# Nanobody mutations at the surface of a Haloarcula toxin

The target is a type II toxin-antitoxin system RelE/ParE family toxin from Haloarcula.

Target sequence: MADVLLAESATDELASFQPDIEQRIRDKLKQAGENPDHYLERLQGRETFKLKIGREYRAEIDWDKNEPVLRVLRIGHRDGFYDS

Starting nanobody, numbered sequentially along the chain: EVQVVESGGGLVQPGGSLRLSCAASGFTFSFSSLDVGWYRQAPGNQHERVAIILSNGRTFYPDSVKGRFTISRDNAKNTGYLQMNSLKSEDTAVYYCATIYNHGAITPDIYWGQGTQVTVSS

In silico complex, binder last:
């Protein structure tokens, strides 16, 4: 079980979504903190992990398995999420 | 002790305007570090966020009020505002101010006001 911490950019991105979408994302992040190995997938070519949130949204997460913390770096729509 | 107090509600005709105020006090940190949100709840409905202004000044609105509602803040007065124009009967609700301290936790600290009634009726 890991605490979930949001980077400032991730909190700004959350505030930009409609409230029902924001709540769904927060709920999924909490769920990922309860069982990170189940939900997180390592991103190819990166030191970070991906969390799928429904079909349309993704979060990029910095997770060192030796630390009980998921650090959410950014959240965005699936299309274009990795292009920036 | 943290206090959040709304004012400015009332009865208004469709097409009219109201300006709500949200006065905050009692924080151990600066008001400028808070986000300020306005939420509303009509009887029998879930509450809806109708505007938010972040500590960095960015604003967001749902489609239902975009172009009609404008959120602003005066950090020197520890006060947030909601300007509501072109009001419709659908806007009738109790409006709540929330001040939100985003310290990076998945559940931010939220401080709610008591609410102010807005009624849009002929």
């Amino acid at each position: 079980m890991a605490d979930v911490l949001l980077a400032e950019s991730a909190t700004d991105e959350l505030a930009s979504f409609q409230p029902d979408i924001e709540q769904r994302i927060r709920d999924k992040l909490k769920q990922a903190g309860e069982n990170p190995d189940h939900y997180l997938e390592r991103l190819q070519g990166r030191e970070t992990f991906k969390l799928k949130i429904g079909r349309e949204y993704r979060a990029e997460i910095d997770w060192d398995k030796n630390e009980p913390v998921l650090r959410v770096l950014r959240i965005g729509h699936r299309d274009g999420f990795y292009d920036s | 002790e943290v206090q959040v107090v709304e004012s400015g509600g009332g009865l208004v005709q469709p097409g009219g305007s109201l300006r709500l105020s949200c006065a905050a006090s009692g924080f151990t940190f600066s008001f400028s570090s808070l986000d300020v949100g306005w939420y509303r709840q009509a009887p029998g409905n879930q509450h809806e966020r109708v505007a938010i202004i972040l500590s960095n000044g960015r604003t967001f609105y749902p489609d239902s009020v975009k172009g009609r509602f404008t959120i602003s803040r005066d950090n020197a007065k520890n006060t947030g505002y909601l300007q509501m124009n072109s009001l419709k009967s659908e806007d009738t609700a109790v409006y709540y101010c929330a001040t939100i301290y985003n310290h990076g936790a998945i559940t931010p600290d939220i401080y709610w006001g008591q609410g102010t009634q807005v009624t849009v009726s002929s």

All structures and binding effects here come from computation, and none has been measured.

## Step 1. P108L

Each variant is compared with the reference, the best design so far, which is initially the starting nanobody. Its P108, in the CDR3 loop, rests against the target's helical residue R26. What does leucine do here?

Prediction: Predicted affinity falls sharply, and the variant cannot be placed reliably on the target. Leucine is nonpolar too, but lacks the ring that restrains proline's backbone, so the loop may lose a useful shape.

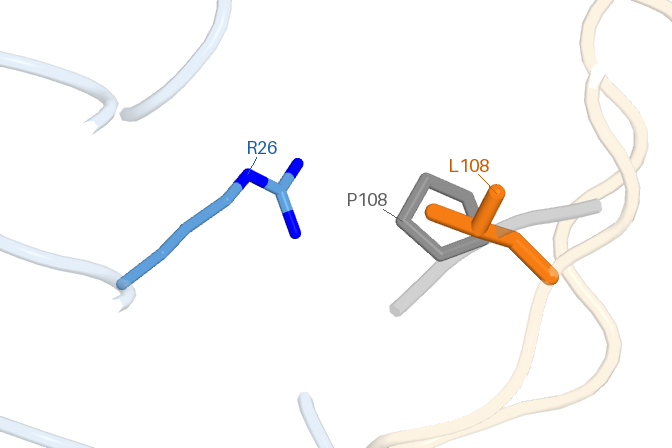
P108L overlaid on the reference pose near target R26, with the old side chain gray, the new one orange and target residues blue. These views use one predicted model apiece and draw its polar contacts as dashes; some don't hold up in repeat predictions, and the text doesn't count them.

## Step 2. P108D

Target R26, which the binder's P108 lies against, is positively charged. How does a negatively charged aspartate fare in place of the proline?

Prediction: The result is a predicted loss. No dependable binding geometry emerges, so a salt bridge cannot be assumed. Any attraction to the arginine apparently fails to make up for removing proline.

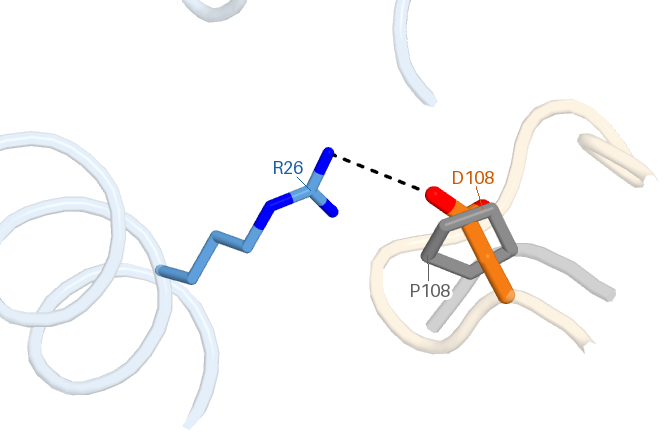
P108D beside target R26.

## Step 3. I106R

In CDR3, I106 nestles against target V4, R26 and L29 and makes a backbone hydrogen bond with R26. What follows when it becomes arginine?

Prediction: A large predicted loss follows, with no trustworthy model of the complex. A long, charged side chain probably suits the nonpolar V4 and L29 poorly, and the target's nearby R26 and K30 may repel it.

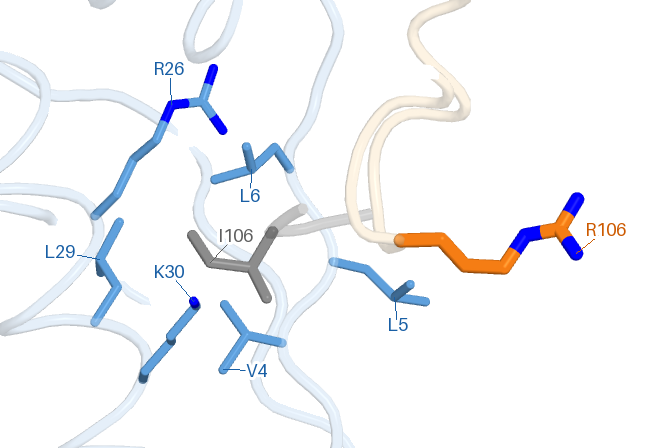
I106R overlaid on the reference pose, with target V4, L5, L6, R26, L29 and K30.

## Step 4. I106N

Asparagine is uncharged, polar and closer to isoleucine in size. What happens when it replaces the binder's I106 against target V4, R26 and L29?

Prediction: Predicted affinity falls, and the nanobody's placement is uncertain. Burying an amide costs favorable interactions with water, which this largely nonpolar patch may be unable to repay.

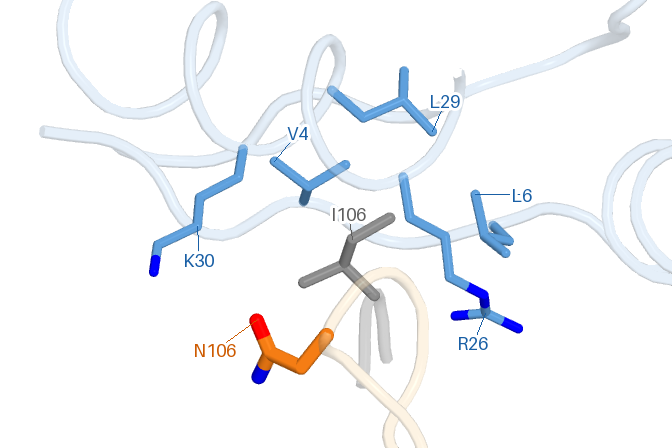
I106N among target V4, L6, R26, L29 and K30.

## Step 5. I106V

Valine is branched and nonpolar like isoleucine, but one carbon smaller. How does it compare with the binder's I106 at the patch formed by target V4, R26 and L29?

Prediction: Predicted affinity rises, and I106V joins the reference. Valine keeps the backbone hydrogen bond and the packing against target R26 and L29, while meeting K30 in place of V4 in this model. Elsewhere, framework Y39 gains contact with target P19. The smaller side chain may let the nanobody settle more comfortably while preserving the nonpolar fit.

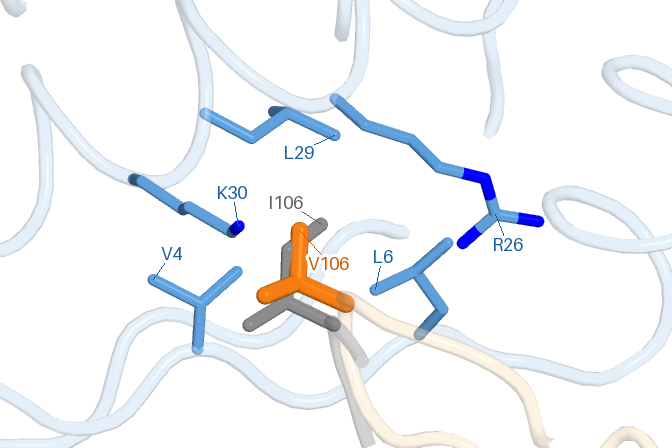
I106V with target V4, L6, R26, L29 and K30.

## Step 6. G104S

G104 in CDR3 hydrogen bonds, backbone to backbone, with L6 on a target strand. What is the effect of giving this position a serine side chain?

Prediction: There is a predicted gain, so G104S is carried forward alongside I106V. The bond to L6 persists. Elsewhere, binder R49 adds a hydrogen bond to the backbone of target L14, and binder F60 now meets target D12. Serine makes no new contact itself, but it is less flexible than glycine and may steady the loop.

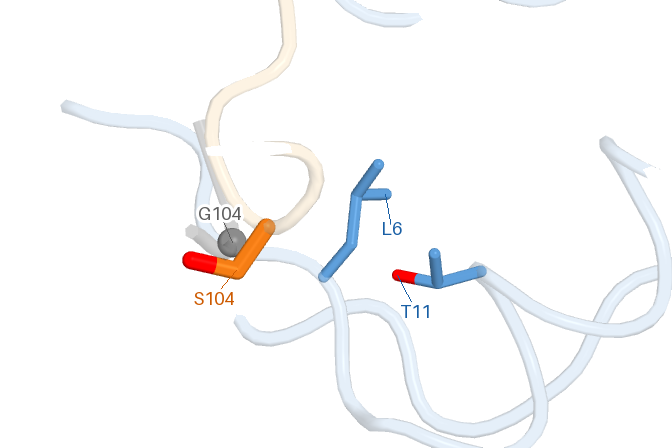
G104S near target L6 and T11.

## Step 7. P108E

In the updated reference, P108 still leans on target R26. What does glutamate, with a longer reach than aspartate, do at this position?

Prediction: Predicted affinity drops steeply, and no convincing bound arrangement is found. As with aspartate, an opposite charge seems to be a poor substitute for proline's shape.

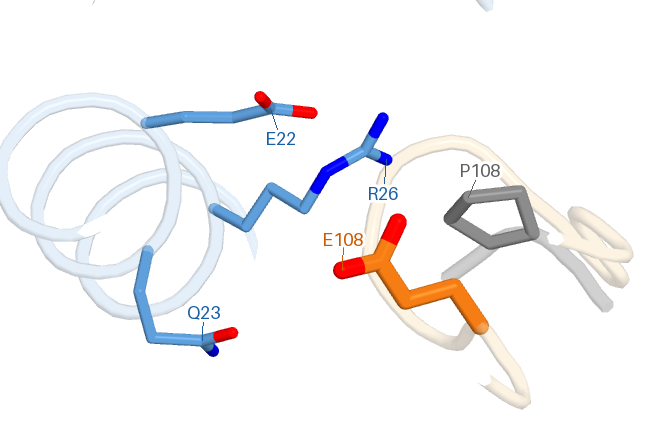
P108E with target E22, Q23 and R26.

## Step 8. T107W

T107 in CDR3 only grazes target R26 and K30. How does the design respond to the broad aromatic side chain of tryptophan here?

Prediction: It suffers a large predicted loss, and the model is too uncertain to assign new contacts. Tryptophan may crowd the target or disturb the binder's neighboring V106 and P108. Light contact does not necessarily mean spare room.

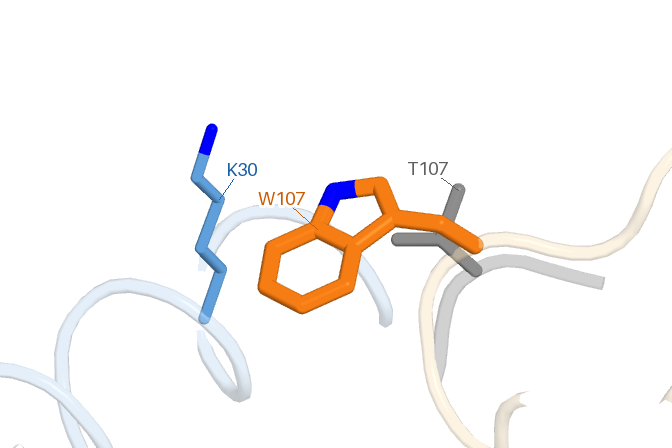
T107W near target K30.

## Step 9. I52W

In CDR2, I52 makes only glancing contact with A15 on a target helix. What comes of replacing this isoleucine with tryptophan?

Prediction: Predicted affinity falls a long way, leaving no reliable picture of the complex. The target's small alanine probably lets its helix lie close to the nanobody, and a bulky ring could obstruct that approach.

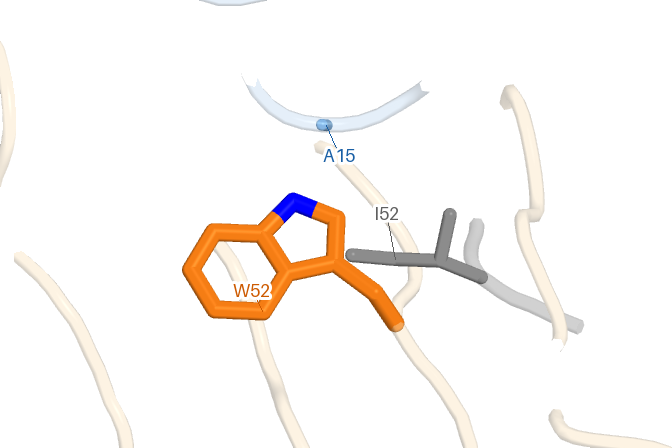
I52W beside target A15.

## Step 10. N56K

N56 in CDR2 hydrogen bonds with target D12 in the starting design, but with E8 on the same helix in the current reference. What does a positively charged lysine change?

Prediction: Predicted affinity stays about level, and the reference keeps asparagine. Lysine forms a salt bridge with E8, and binder I52 now packs against target A15. The charge pairing may only offset the cost of restraining lysine and stripping away some of its water.

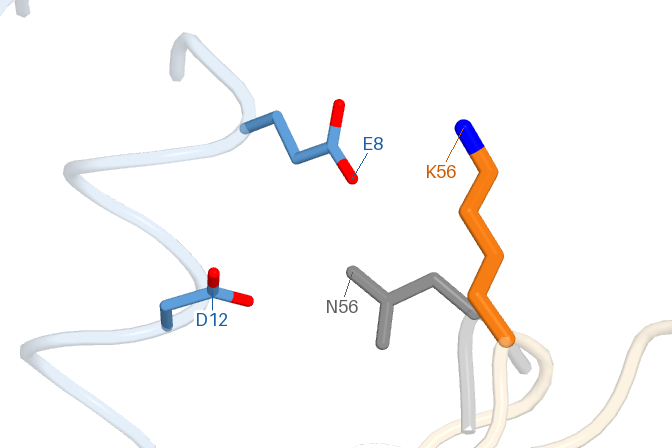
N56K with target E8 and D12.

## Step 11. N56S

Serine is polar like asparagine, but shorter. What happens when it replaces the binder's N56, the hydrogen bond partner of target E8?

Prediction: The mutation brings a predicted gain, and N56S enters the reference. Serine scarcely reaches E8, so the contacts do not explain the improvement. One possibility is that a small, neutral residue is easier to accommodate here.

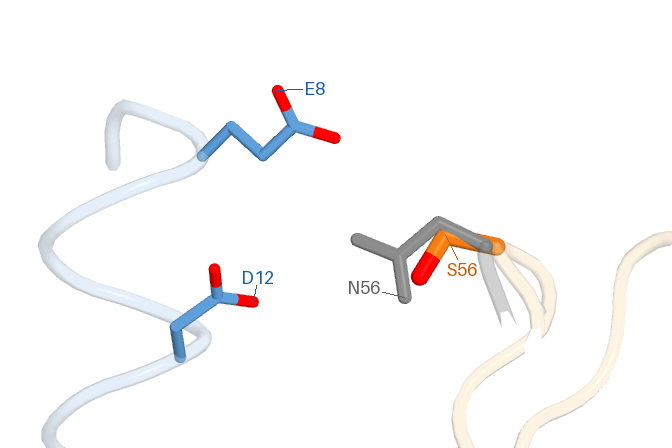
N56S near target E8 and D12.

## Step 12. L54Y

L54 in CDR2 lies across target D12 and A15, about a helical turn apart. How does the larger, aromatic tyrosine perform in its place?

Prediction: The predicted loss is large. Tyrosine only brushes target T11 and D12, while binder R49 loses its hydrogen bonds with target L14, F17 and Q18. The ring probably fits the helix less snugly and shifts the nanobody enough to disturb framework contacts.

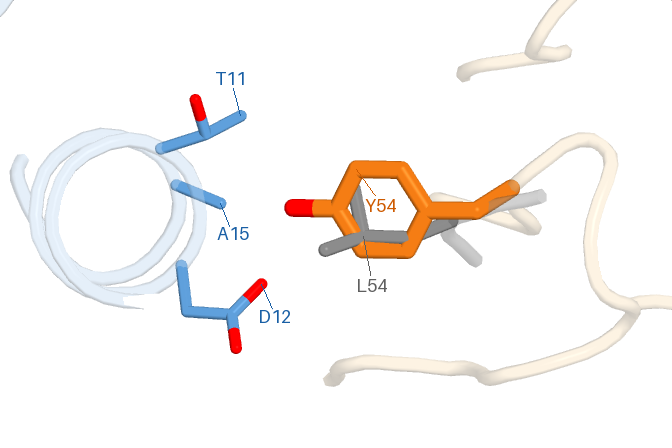
L54Y with target T11, D12 and A15.

## Step 13. V106Y

In the current reference, V106 touches target V4, R26, L29 and K30 and retains its backbone hydrogen bond with R26. What does tyrosine do at this site?

Prediction: Predicted affinity falls heavily, and the binding mode is unresolved. Given that valine outperforms isoleucine, a tyrosine ring probably exceeds the available space.

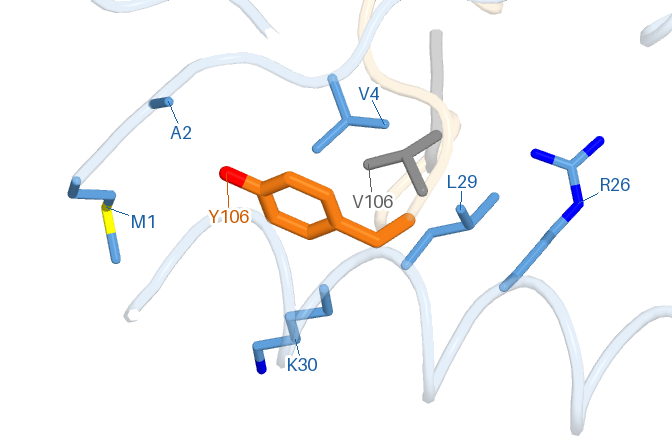
V106Y among target M1, A2, V4, R26, L29 and K30.

## Step 14. A105G

A105 in CDR3 makes a backbone hydrogen bond with target R26. Glycine keeps the backbone atoms and removes the methyl group. What is the outcome?

Prediction: This mutation gives a large predicted loss, with no well-defined complex. Glycine may make the loop too mobile to hold its backbone in position, a reading consistent with the predicted gain on replacing the binder's G104.

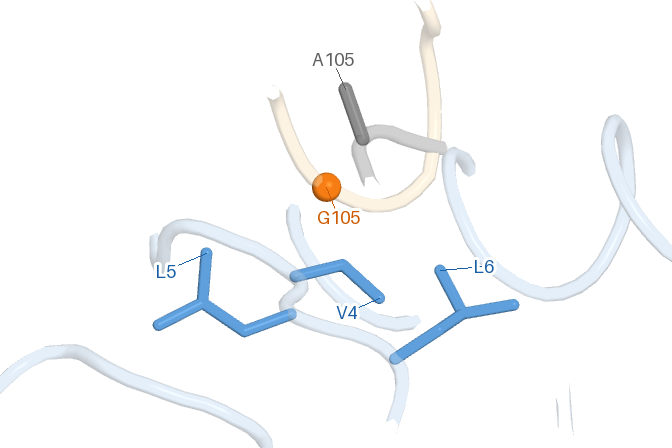
A105G near target V4, L5 and L6.

## Step 15. P108E

The reference has acquired N56S since step 7, and its P108 still sits against target R26. How does glutamate at position 108 fare in this background?

Prediction: Once again predicted affinity falls sharply, and no credible placement emerges. The change in CDR2 apparently does nothing to relieve CDR3's dependence on proline.

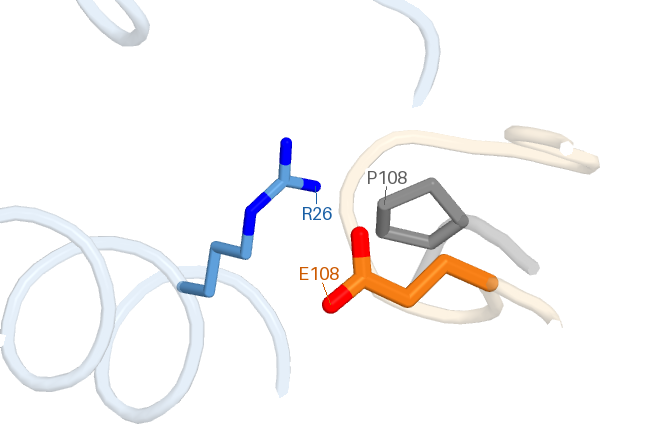
P108E beside target R26.

## Step 16. S56D

The binder's S56 makes only faint contact with target E8. What happens when this CDR2 position becomes aspartate?

Prediction: A large predicted loss results. Aspartate brings its negative charge close to that of E8, and packing is lost between binder L54 and target A15, binder R58 and target D12, and binder F60 and target S16. In CDR3, H103 gains contact with target A15 and hydrogen bonds to E22 and R26, but these do not compensate. Charge repulsion probably pushes the nanobody into a less favorable position.

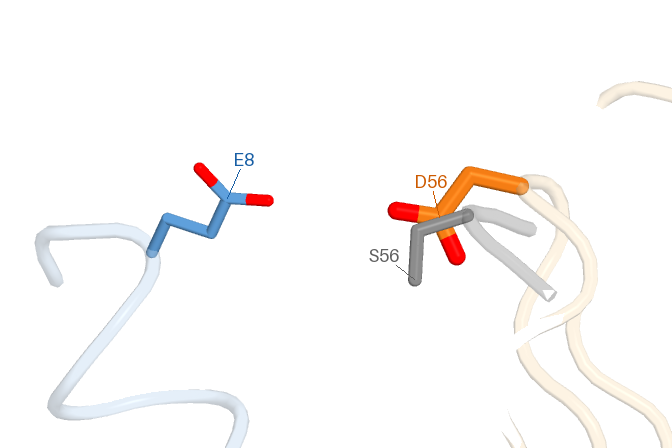
S56D beside target E8.

## Step 17. P108A

Alanine is small and nonpolar. What is its effect when it replaces the binder's P108 against target R26?

Prediction: Predicted affinity is far lower, and the contacts cannot be read with confidence. Since small, large and acidic replacements all bring predicted losses, proline's ring and backbone restraint are probably what matter here.

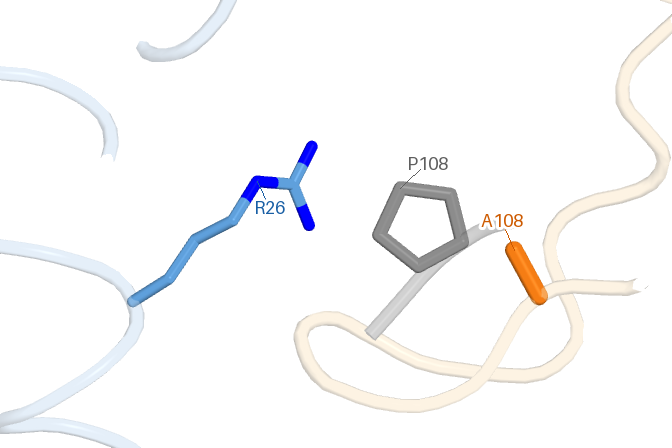
P108A near target R26.

## Step 18. V106W

The binder's V106 packs among target V4, R26, L29 and K30. How does tryptophan, mostly nonpolar and much larger, compare?

Prediction: The mutation produces a large predicted loss, and the nanobody has no dependable position on the target. As with tyrosine, excess bulk is the likely cause, and valine stays.

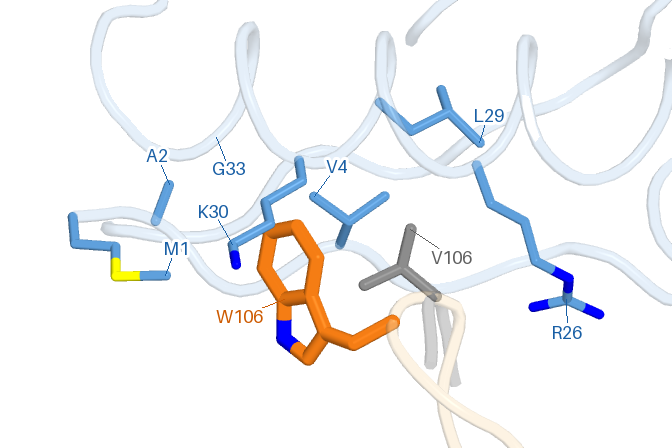
V106W among target M1, A2, V4, R26, L29, K30 and G33.

## The resulting design

The best design in the series carries I106V, G104S and N56S. Together they give a large predicted gain over the starting nanobody, although confidence in the modelled interface is only moderate.

Final sequence: EVQVVESGGGLVQPGGSLRLSCAASGFTFSFSSLDVGWYRQAPGNQHERVAIILSSGRTFYPDSVKGRFTISRDNAKNTGYLQMNSLKSEDTAVYYCATIYNHSAVTPDIYWGQGTQVTVSS

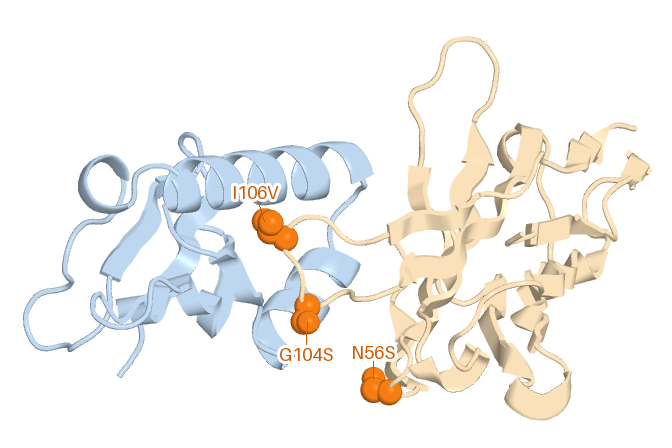
The whole final complex, with the target pale blue, the binder pale orange and the side chains changed by N56S, G104S and I106V as orange spheres.

## What this target wants from a binder

The predictions favor a CDR3 that holds its backbone against target L6 and R26. Serine is preferred to glycine at binder position 104, as is alanine at 105, and proline outperforms every replacement tried at 108. Position 106 calls for a compact, nonpolar side chain against target V4, R26, L29 and K30. Valine does best, while the polar, charged and aromatic alternatives all lower predicted affinity.

Along the target helix bearing D12, A15 and S16, the modelled interface relies on nonpolar packing by binder I52, L54 and F60, with R58 forming a salt bridge to target D12. At binder position 56, small, neutral serine is favored, and a salt bridge to target E8 offers no predicted advantage over asparagine. In the framework, Y39 rests on target P19, while R49 hydrogen bonds with the backbone of target L14, A15 and F17 and pairs with E22. Binder Y39, R49, R58 and F60 are never varied, nor is H103, which lies against target T11, so their roles are inferred from contacts alone.

The predictions argue against a negative charge facing target E8, added flexibility in CDR3, and bulky aromatic residues at binder positions 52, 54, 106 and 107, even where the existing side chain hardly meets the target.